User: The target is a YlxR domain-containing protein from Desulfitobacteriaceae.
Target sequence: MKTKKIPMRMCLGCQEMKPKKELLRIVKVQDDVLEFDETSKKNGRGAYLCKDQACLEKAVKQRKFQKILGLDPSEEVLGKLGKQCDLP
Starting minibinder: GNHPPSEYVVYDPGVVEAIEEILQIGVLNTGDSAKYRRRYKRAAKRIEAIHKNDPKLMDRVVDLINALIAKKASGKEIFLAIVDLLEAN

Predicted starting complex, target first:
């Protein structure tokens, strides 16, 4: 039972399984608001993205947030996600 | 790094959430949204039920996912494999 495991989640953009801690989390809170969940501790339905501009752009272009979470992220949230993708 | 690939698993307090996310993303890539949407909905409901009531089948689902991760399977492949397993059981 006590085998150490690395939590894995699927990137919304590239759809590959990645360690959860390598991914950005976007969460739908309360009344249809999407937030960037910097600590990964917010409650709510979530989705994950690689820290990669290509993955962010693909998810936006293909409206993956709408299809998975039911709404598109605000420009503010997209800006926050984009800044994370620009960090080394 | 220091660990073999077999240590990658779908594991944490939210194992049901993780599987449901895999199913949601995977179904988008099936092309026949009506048919696969029905299969997805049944599978998602089954995952919640077997988590509580059929731990052996849940273990098989997790083992299947981990094996597919090790083989670098696509999200679509993982989705189809889970749905096939549940429908057979």
């Amino acid at each position: 039972m006590k085998t150490k495991k690395i939590p894995m989640r699927m990137c919304l953009g590239c759809q590959e399984m990645k360690p959860k801690k390598e991914l950005l989390r976007i969460v739908k809170v309360q009344d249809d608001v999407l937030e960037f969940d910097e600590t990964s501790k917010k409650n709510g339905r979530g989705a994950y993205l690689c820290k990669d501009q290509a993955c962010l752009e693909k998810a936006v272009k293909q409206r993956k947030f709408q299809k998975i979470l039911g709404l598109d992220p605000s420009e503010e949230v997209l800006g926050k996600l984009g800044k994370q993708c620009d960090l080394p | 790094g220091n660990h073999p690939p077999s240590e990658y698993v779908v594991y944490d307090p939210g194992v049901v959430e993780a599987i449901e996310e895999i199913l949601q993303i995977g179904v988008l890539n099936t092309g026949d949204s009506a048919k696969y949407r029905r299969r997805y909905k049944r599978a998602a409901k089954r995952i919640e039920a077997i988590h509580k009531n059929d731990p052996k089948l849940m273990d098989r689902v997790v083992d299947l996912i981990n094996a597919l991760i090790a083989k670098k399977a696509s999200g679509k492949e993982i989705f189809l494999a889970i749905v096939d397993l549940l429908e057979a059981n």

Model: All structures and binding effects here come from computation, not measurement.

User: Sort the binder mutation G75Y into one of three bins: stronger, weaker or unchanged.

Model: Weaker, by prediction. Gly75, in the binder's fourth helix, only grazes target Met10 and Gln15. Tyrosine leaves no reliable binding pose, perhaps because its ring is too bulky here. The starting design remains the baseline.

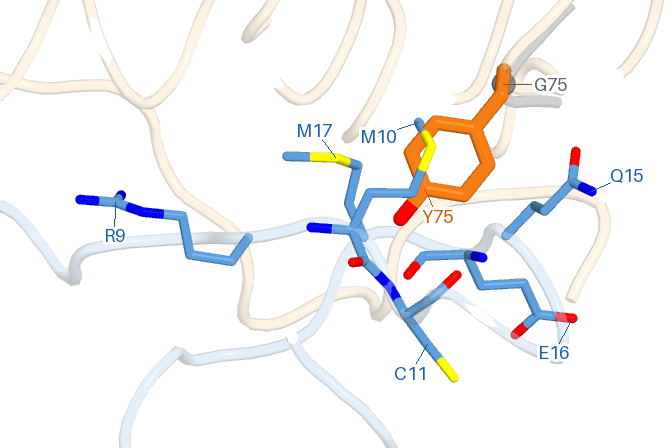
G75Y overlaid on the earlier pose, with the old residue gray, the new one orange, and target residues including Met10 and Gln15 blue. Dashes in these pictures mark polar contacts in a single prediction; the description keeps to bonds found in a majority of the models.

User: Would you expect L28V to help the binder engage the target?

Model: No, it is predicted to hinder engagement. Leu28, in the binder's first helix, rests against target Lys67 and Ile68. With valine the placement is uncertain; the shorter side chain may not reach them.

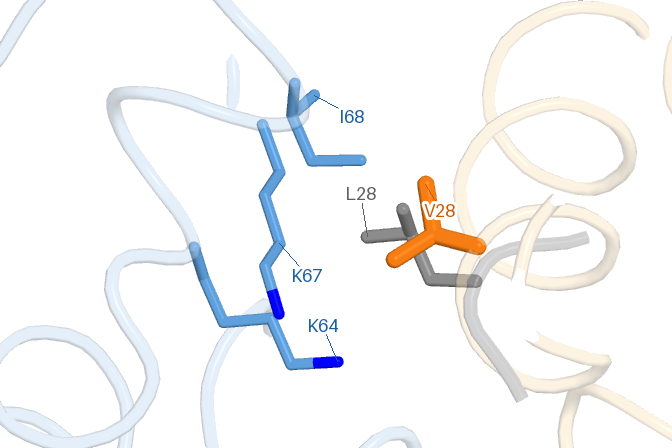
L28V beside target Lys64, Lys67 and Ile68.

User: What is the effect of G14Y+I25Y on binding?

Model: Negative, as modelled. On the binder's first helix, Gly14 brushes target Arg9, while Ile25 nestles among target Met10, Leu12, Gln15 and Ile68. No convincing pose emerges with the tyrosines. Crowding is plausible, but either mutation could be responsible.

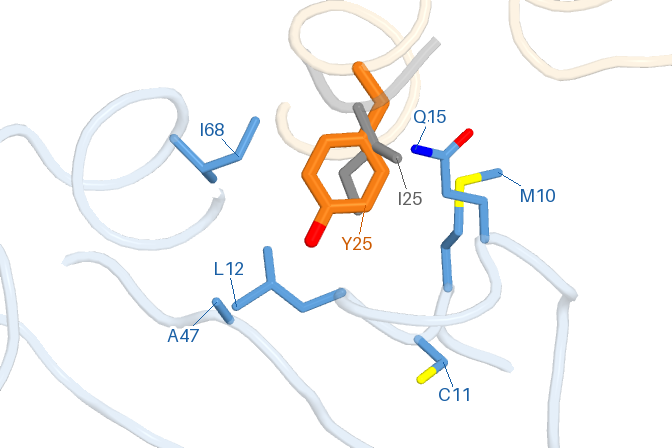
I25Y among target Met10, Leu12, Gln15 and Ile68.

User: Is E7M likely to make the binder stickier?

Model: No, it is predicted to be less sticky. Binder loop residue Glu7 hardly meets target Lys4, and the variant has no dependable pose, so the contacts leave this unexplained.

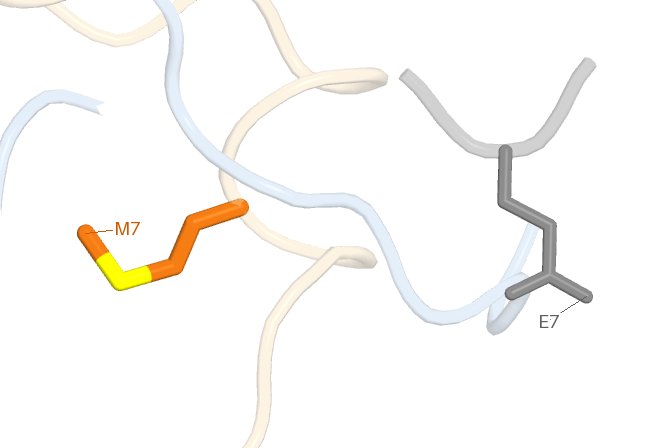
E7M overlaid on the earlier pose, with no target residue close enough to draw.

User: Which bin does Q24A+N29S belong in: stronger, weaker or unchanged?

Model: Far stronger, by prediction. On the binder's first helix, Gln24 hydrogen-bonds to target Arg45, whereas Ala24 just skims target Ile68. Ser29 keeps the hydrogen bond Asn29 makes to target Gln15. Elsewhere, binder Val9 gains backbone hydrogen bonds with target Ile6 and Met8. This step cannot divide the credit, and both mutations enter the baseline.

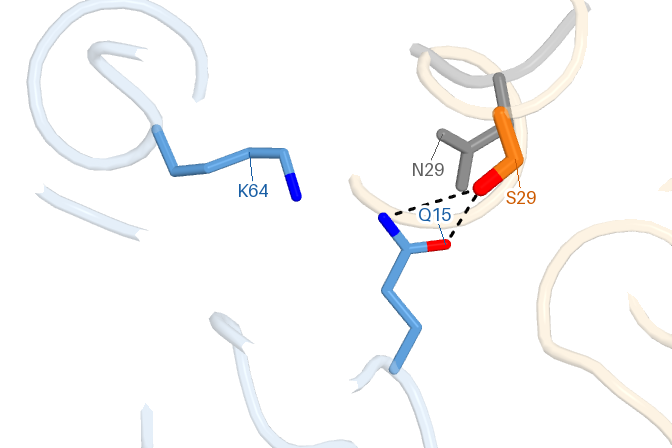
N29S near target Gln15 and Lys64.

User: Should Y8V help this new baseline engage the target?

Model: No, modelled engagement is about the same. Tyr8, in the binder's loop, lies against target Met8, while valine finds no lasting contact. The pose shifts: binder Val9 loses its backbone bonds, but Val10 and Asp12 form others with target Lys2 and Lys4, which may compensate. The baseline keeps Tyr8.

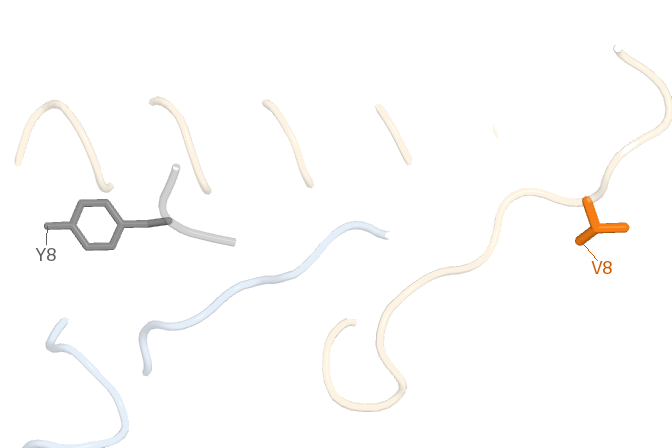
Y8V with the old binder overlaid on the new pose and no target residue close enough to draw.

User: How would you sum up the effect of I22V?

Model: Strongly negative, as computed. Both side chains touch target Met10 and Met17 from the first helix. Binder Val9 loses its backbone bonds, though, while Asp12 picks up target Pro7. The smaller valine may fill the space by the methionines less well.

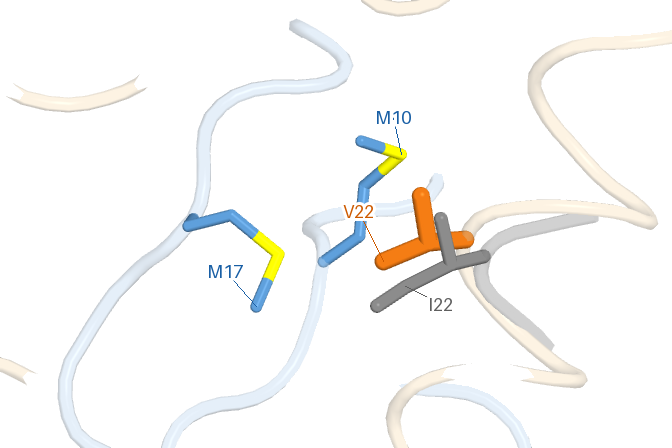
I22V beside target Met10 and Met17.

User: Is the binder likely to be stickier with S6W?

Model: No, the prediction is less sticky. Binder loop residue Ser6 grazes target Lys4, and tryptophan makes no consistent contact. Such sparse contacts do not explain the decline.

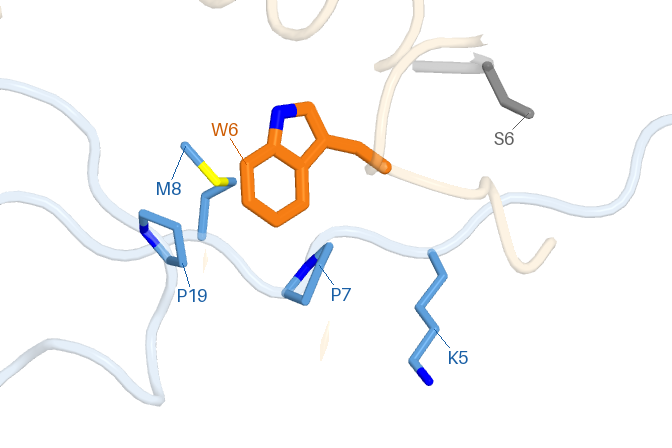
S6W near target Lys5, Pro7 and Met8, with the old binder overlaid on the new pose.

User: Does V9Q make a stronger binder, a weaker one, or neither?

Model: Neither, by prediction. Binder Val9 leans on target Lys5 and pairs its backbone with target Ile6 and Met8; glutamine merely brushes target Met1. In the shifted pose, binder Val15, Ile19 and Val62 meet target Lys5, Ile6 and Lys4 respectively, possibly offsetting the loss. Val9 stays.

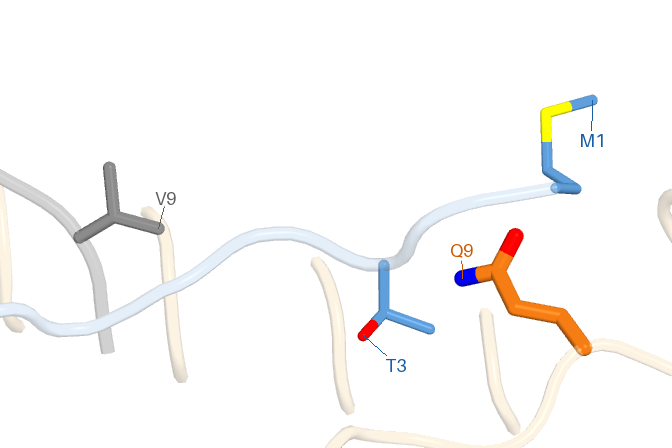
V9Q near target Met1 and Thr3, with the old binder overlaid on the new pose.

User: Would you expect E7M+I69V to help engagement?

Model: No, it is expected to hinder it greatly. Binder Glu7 skims target residues Thr3 to Ile6, whereas Met7 settles on target Met8. Ile69, in the binder's third helix, touches target Met8 and Met17, but valine reaches only Met17. Binder Tyr8 and Val9 also lose contacts. Poorer hydrophobic packing may contribute, though this step isolates neither mutation.

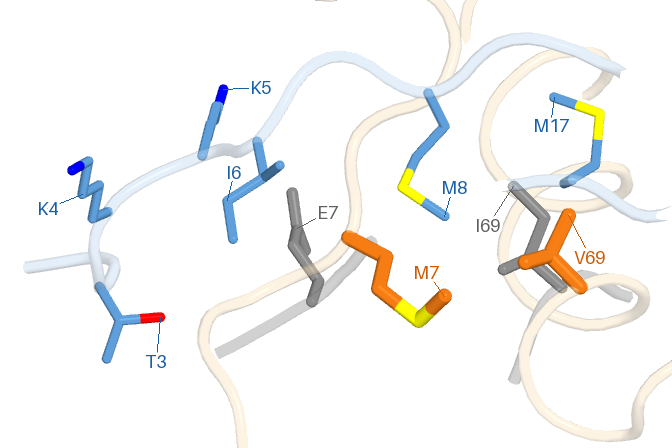
E7M+I69V with target Thr3 to Ile6, Met8 and Met17.

User: Briefly, what does E21A do to binding?

Model: Its computed effect is strongly negative. Glu21, on the binder's first helix, lies against target Tyr48, while alanine holds no steady contact. The pose moves, and binder Tyr8 and Val9 lose contacts, although Gly14 gains a backbone hydrogen bond to target Arg9. Alanine is probably too short here.

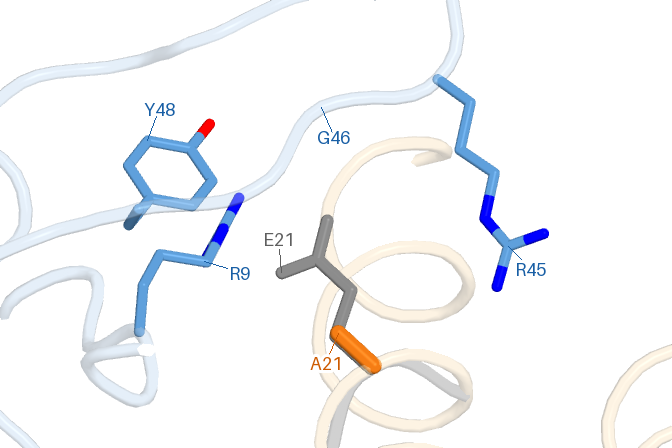
E21A near target Arg9, Arg45 and Tyr48.

User: Is I22R+I69E likely to add stickiness?

Model: No, the binder is predicted to be far less sticky. Its two isoleucines together cover target Met8, Met10 and Met17, and the charged replacements yield no trustworthy pose. Burying charge against methionines is probably costly, but the mutations' separate effects are unknown.

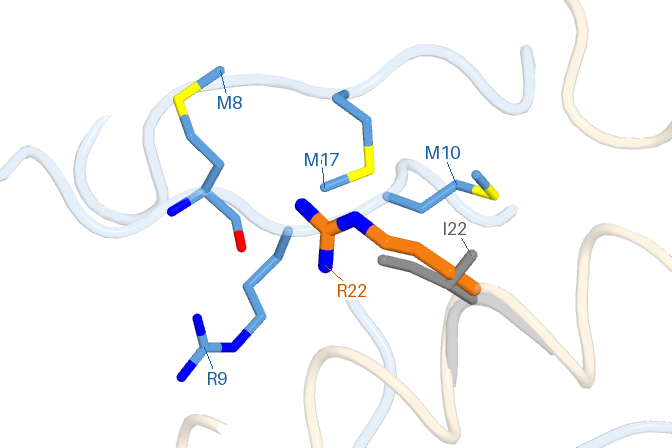
I22R overlaid on the earlier pose, near target Met8, Met10 and Met17.

User: Where would you sort E7D: stronger, weaker or unchanged?

Model: Weaker, as modelled. Aspartate loses the glancing contact binder Glu7 has with target Thr3 to Ile6, and neighboring Tyr8 and Val9 lose contacts too. Keeping the charge seems insufficient, though the cause is unclear.

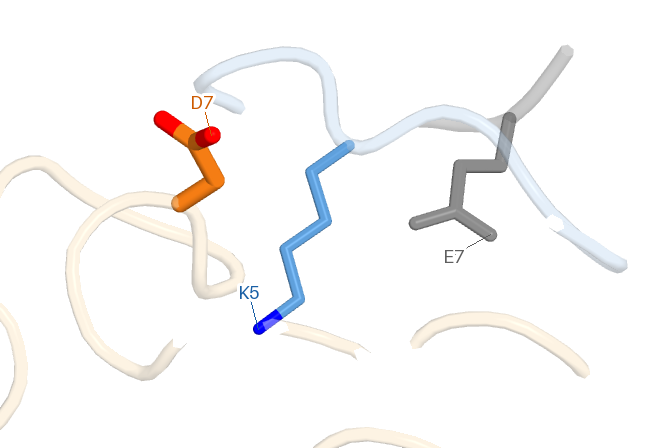
E7D near target Lys5, with the old binder overlaid on the new pose.

User: Would E21M help the binder engage?

Model: Yes, it is predicted to help. Binder position 21 trades contact with target Tyr48 for packing against Arg45, Ala47 and Ile68. As the pose shifts, binder Tyr8 and Val9 lose contacts, Gly14 hydrogen-bonds to target Arg9, and Val15 meets target Lys5 and Ile6. Given alanine's result, a long nonpolar side chain seems to matter more than simply removing charge. Met21 joins the baseline.

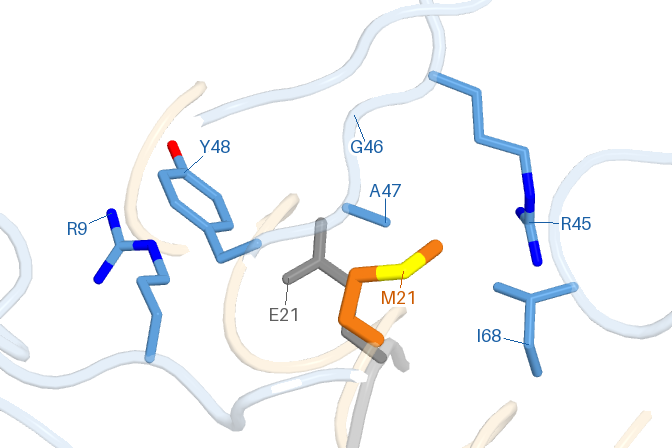
E21M among target Arg45, Ala47, Tyr48 and Ile68.

User: What is the effect of S29N?

Model: Neutral, by prediction. Either residue hydrogen-bonds from the binder's first helix to target Gln15. This hints that Q24A drives the earlier paired gain, although the background now includes Met21. Ser29 stays.

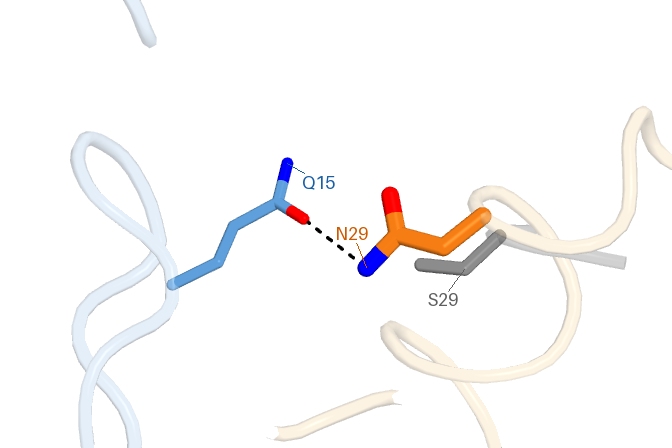
S29N beside target Gln15.

User: Is G75A likely to make the binder stickier?

Model: Yes, it is modelled as stickier. Where binder Gly75 only grazes target Met10 and Gln15, alanine sits against Met10, although binder Val15 loses contact with target Lys5. A methyl group seems to fill a gap too small for tyrosine. Ala75 enters the baseline.

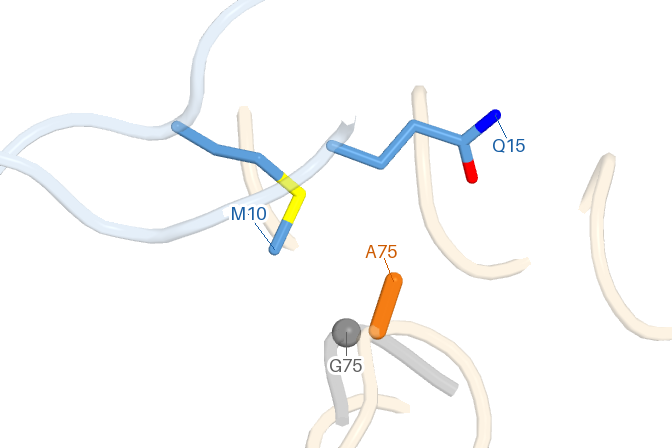
G75A beside target Met10 and Gln15.

User: Which design is best overall?

Model: The one carrying E21M+Q24A+N29S+G75A, which has a confidently modelled interface and is predicted to bind far better than the start.
Its sequence: GNHPPSEYVVYDPGVVEAIEMILAIGVLSTGDSAKYRRRYKRAAKRIEAIHKNDPKLMDRVVDLINALIAKKASAKEIFLAIVDLLEAN

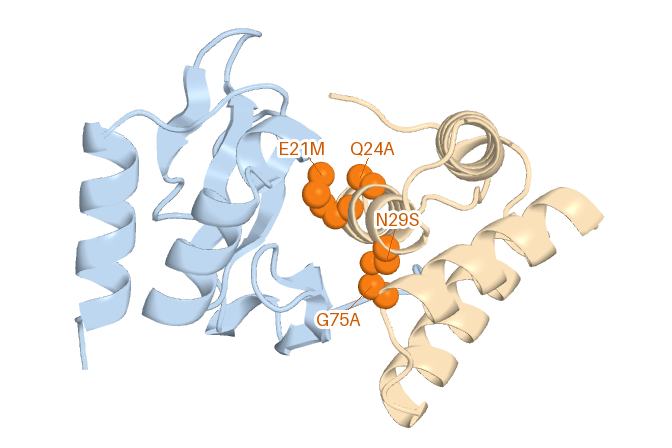
The final complex, with the target pale blue, the binder pale orange, and side chains that differ from the start as orange spheres.

User: What does this target want from a binder?

Model: The predictions favor closely fitted nonpolar side chains, mostly along the binder's first helix. Binder Ile22 and Ile69 cover the target's Met8, Met10 and Met17 patch, with little Ala75 against Met10. Binder Met21, Ile25 and Leu28 gather around target Ile68, joined by Ala24, whose individual benefit is only inferred.

Polar contacts border this core. Binder position 29 accepts serine or asparagine for its hydrogen bond to target Gln15. Binder Glu17 forms salt bridges with target Arg9 and Arg25, as Asp63 does with target Lys4, though no step tests these.

The predictions argue against shortening binder Ile22 or Leu28, alanine at 21, a large ring at 75, paired tyrosines at 14 and 25, and paired charges at 22 and 69. None of the mutations in the binder's opening loop improves predicted binding, so they favor keeping Ser6 and Glu7 and matching the helices' side chains to the space available.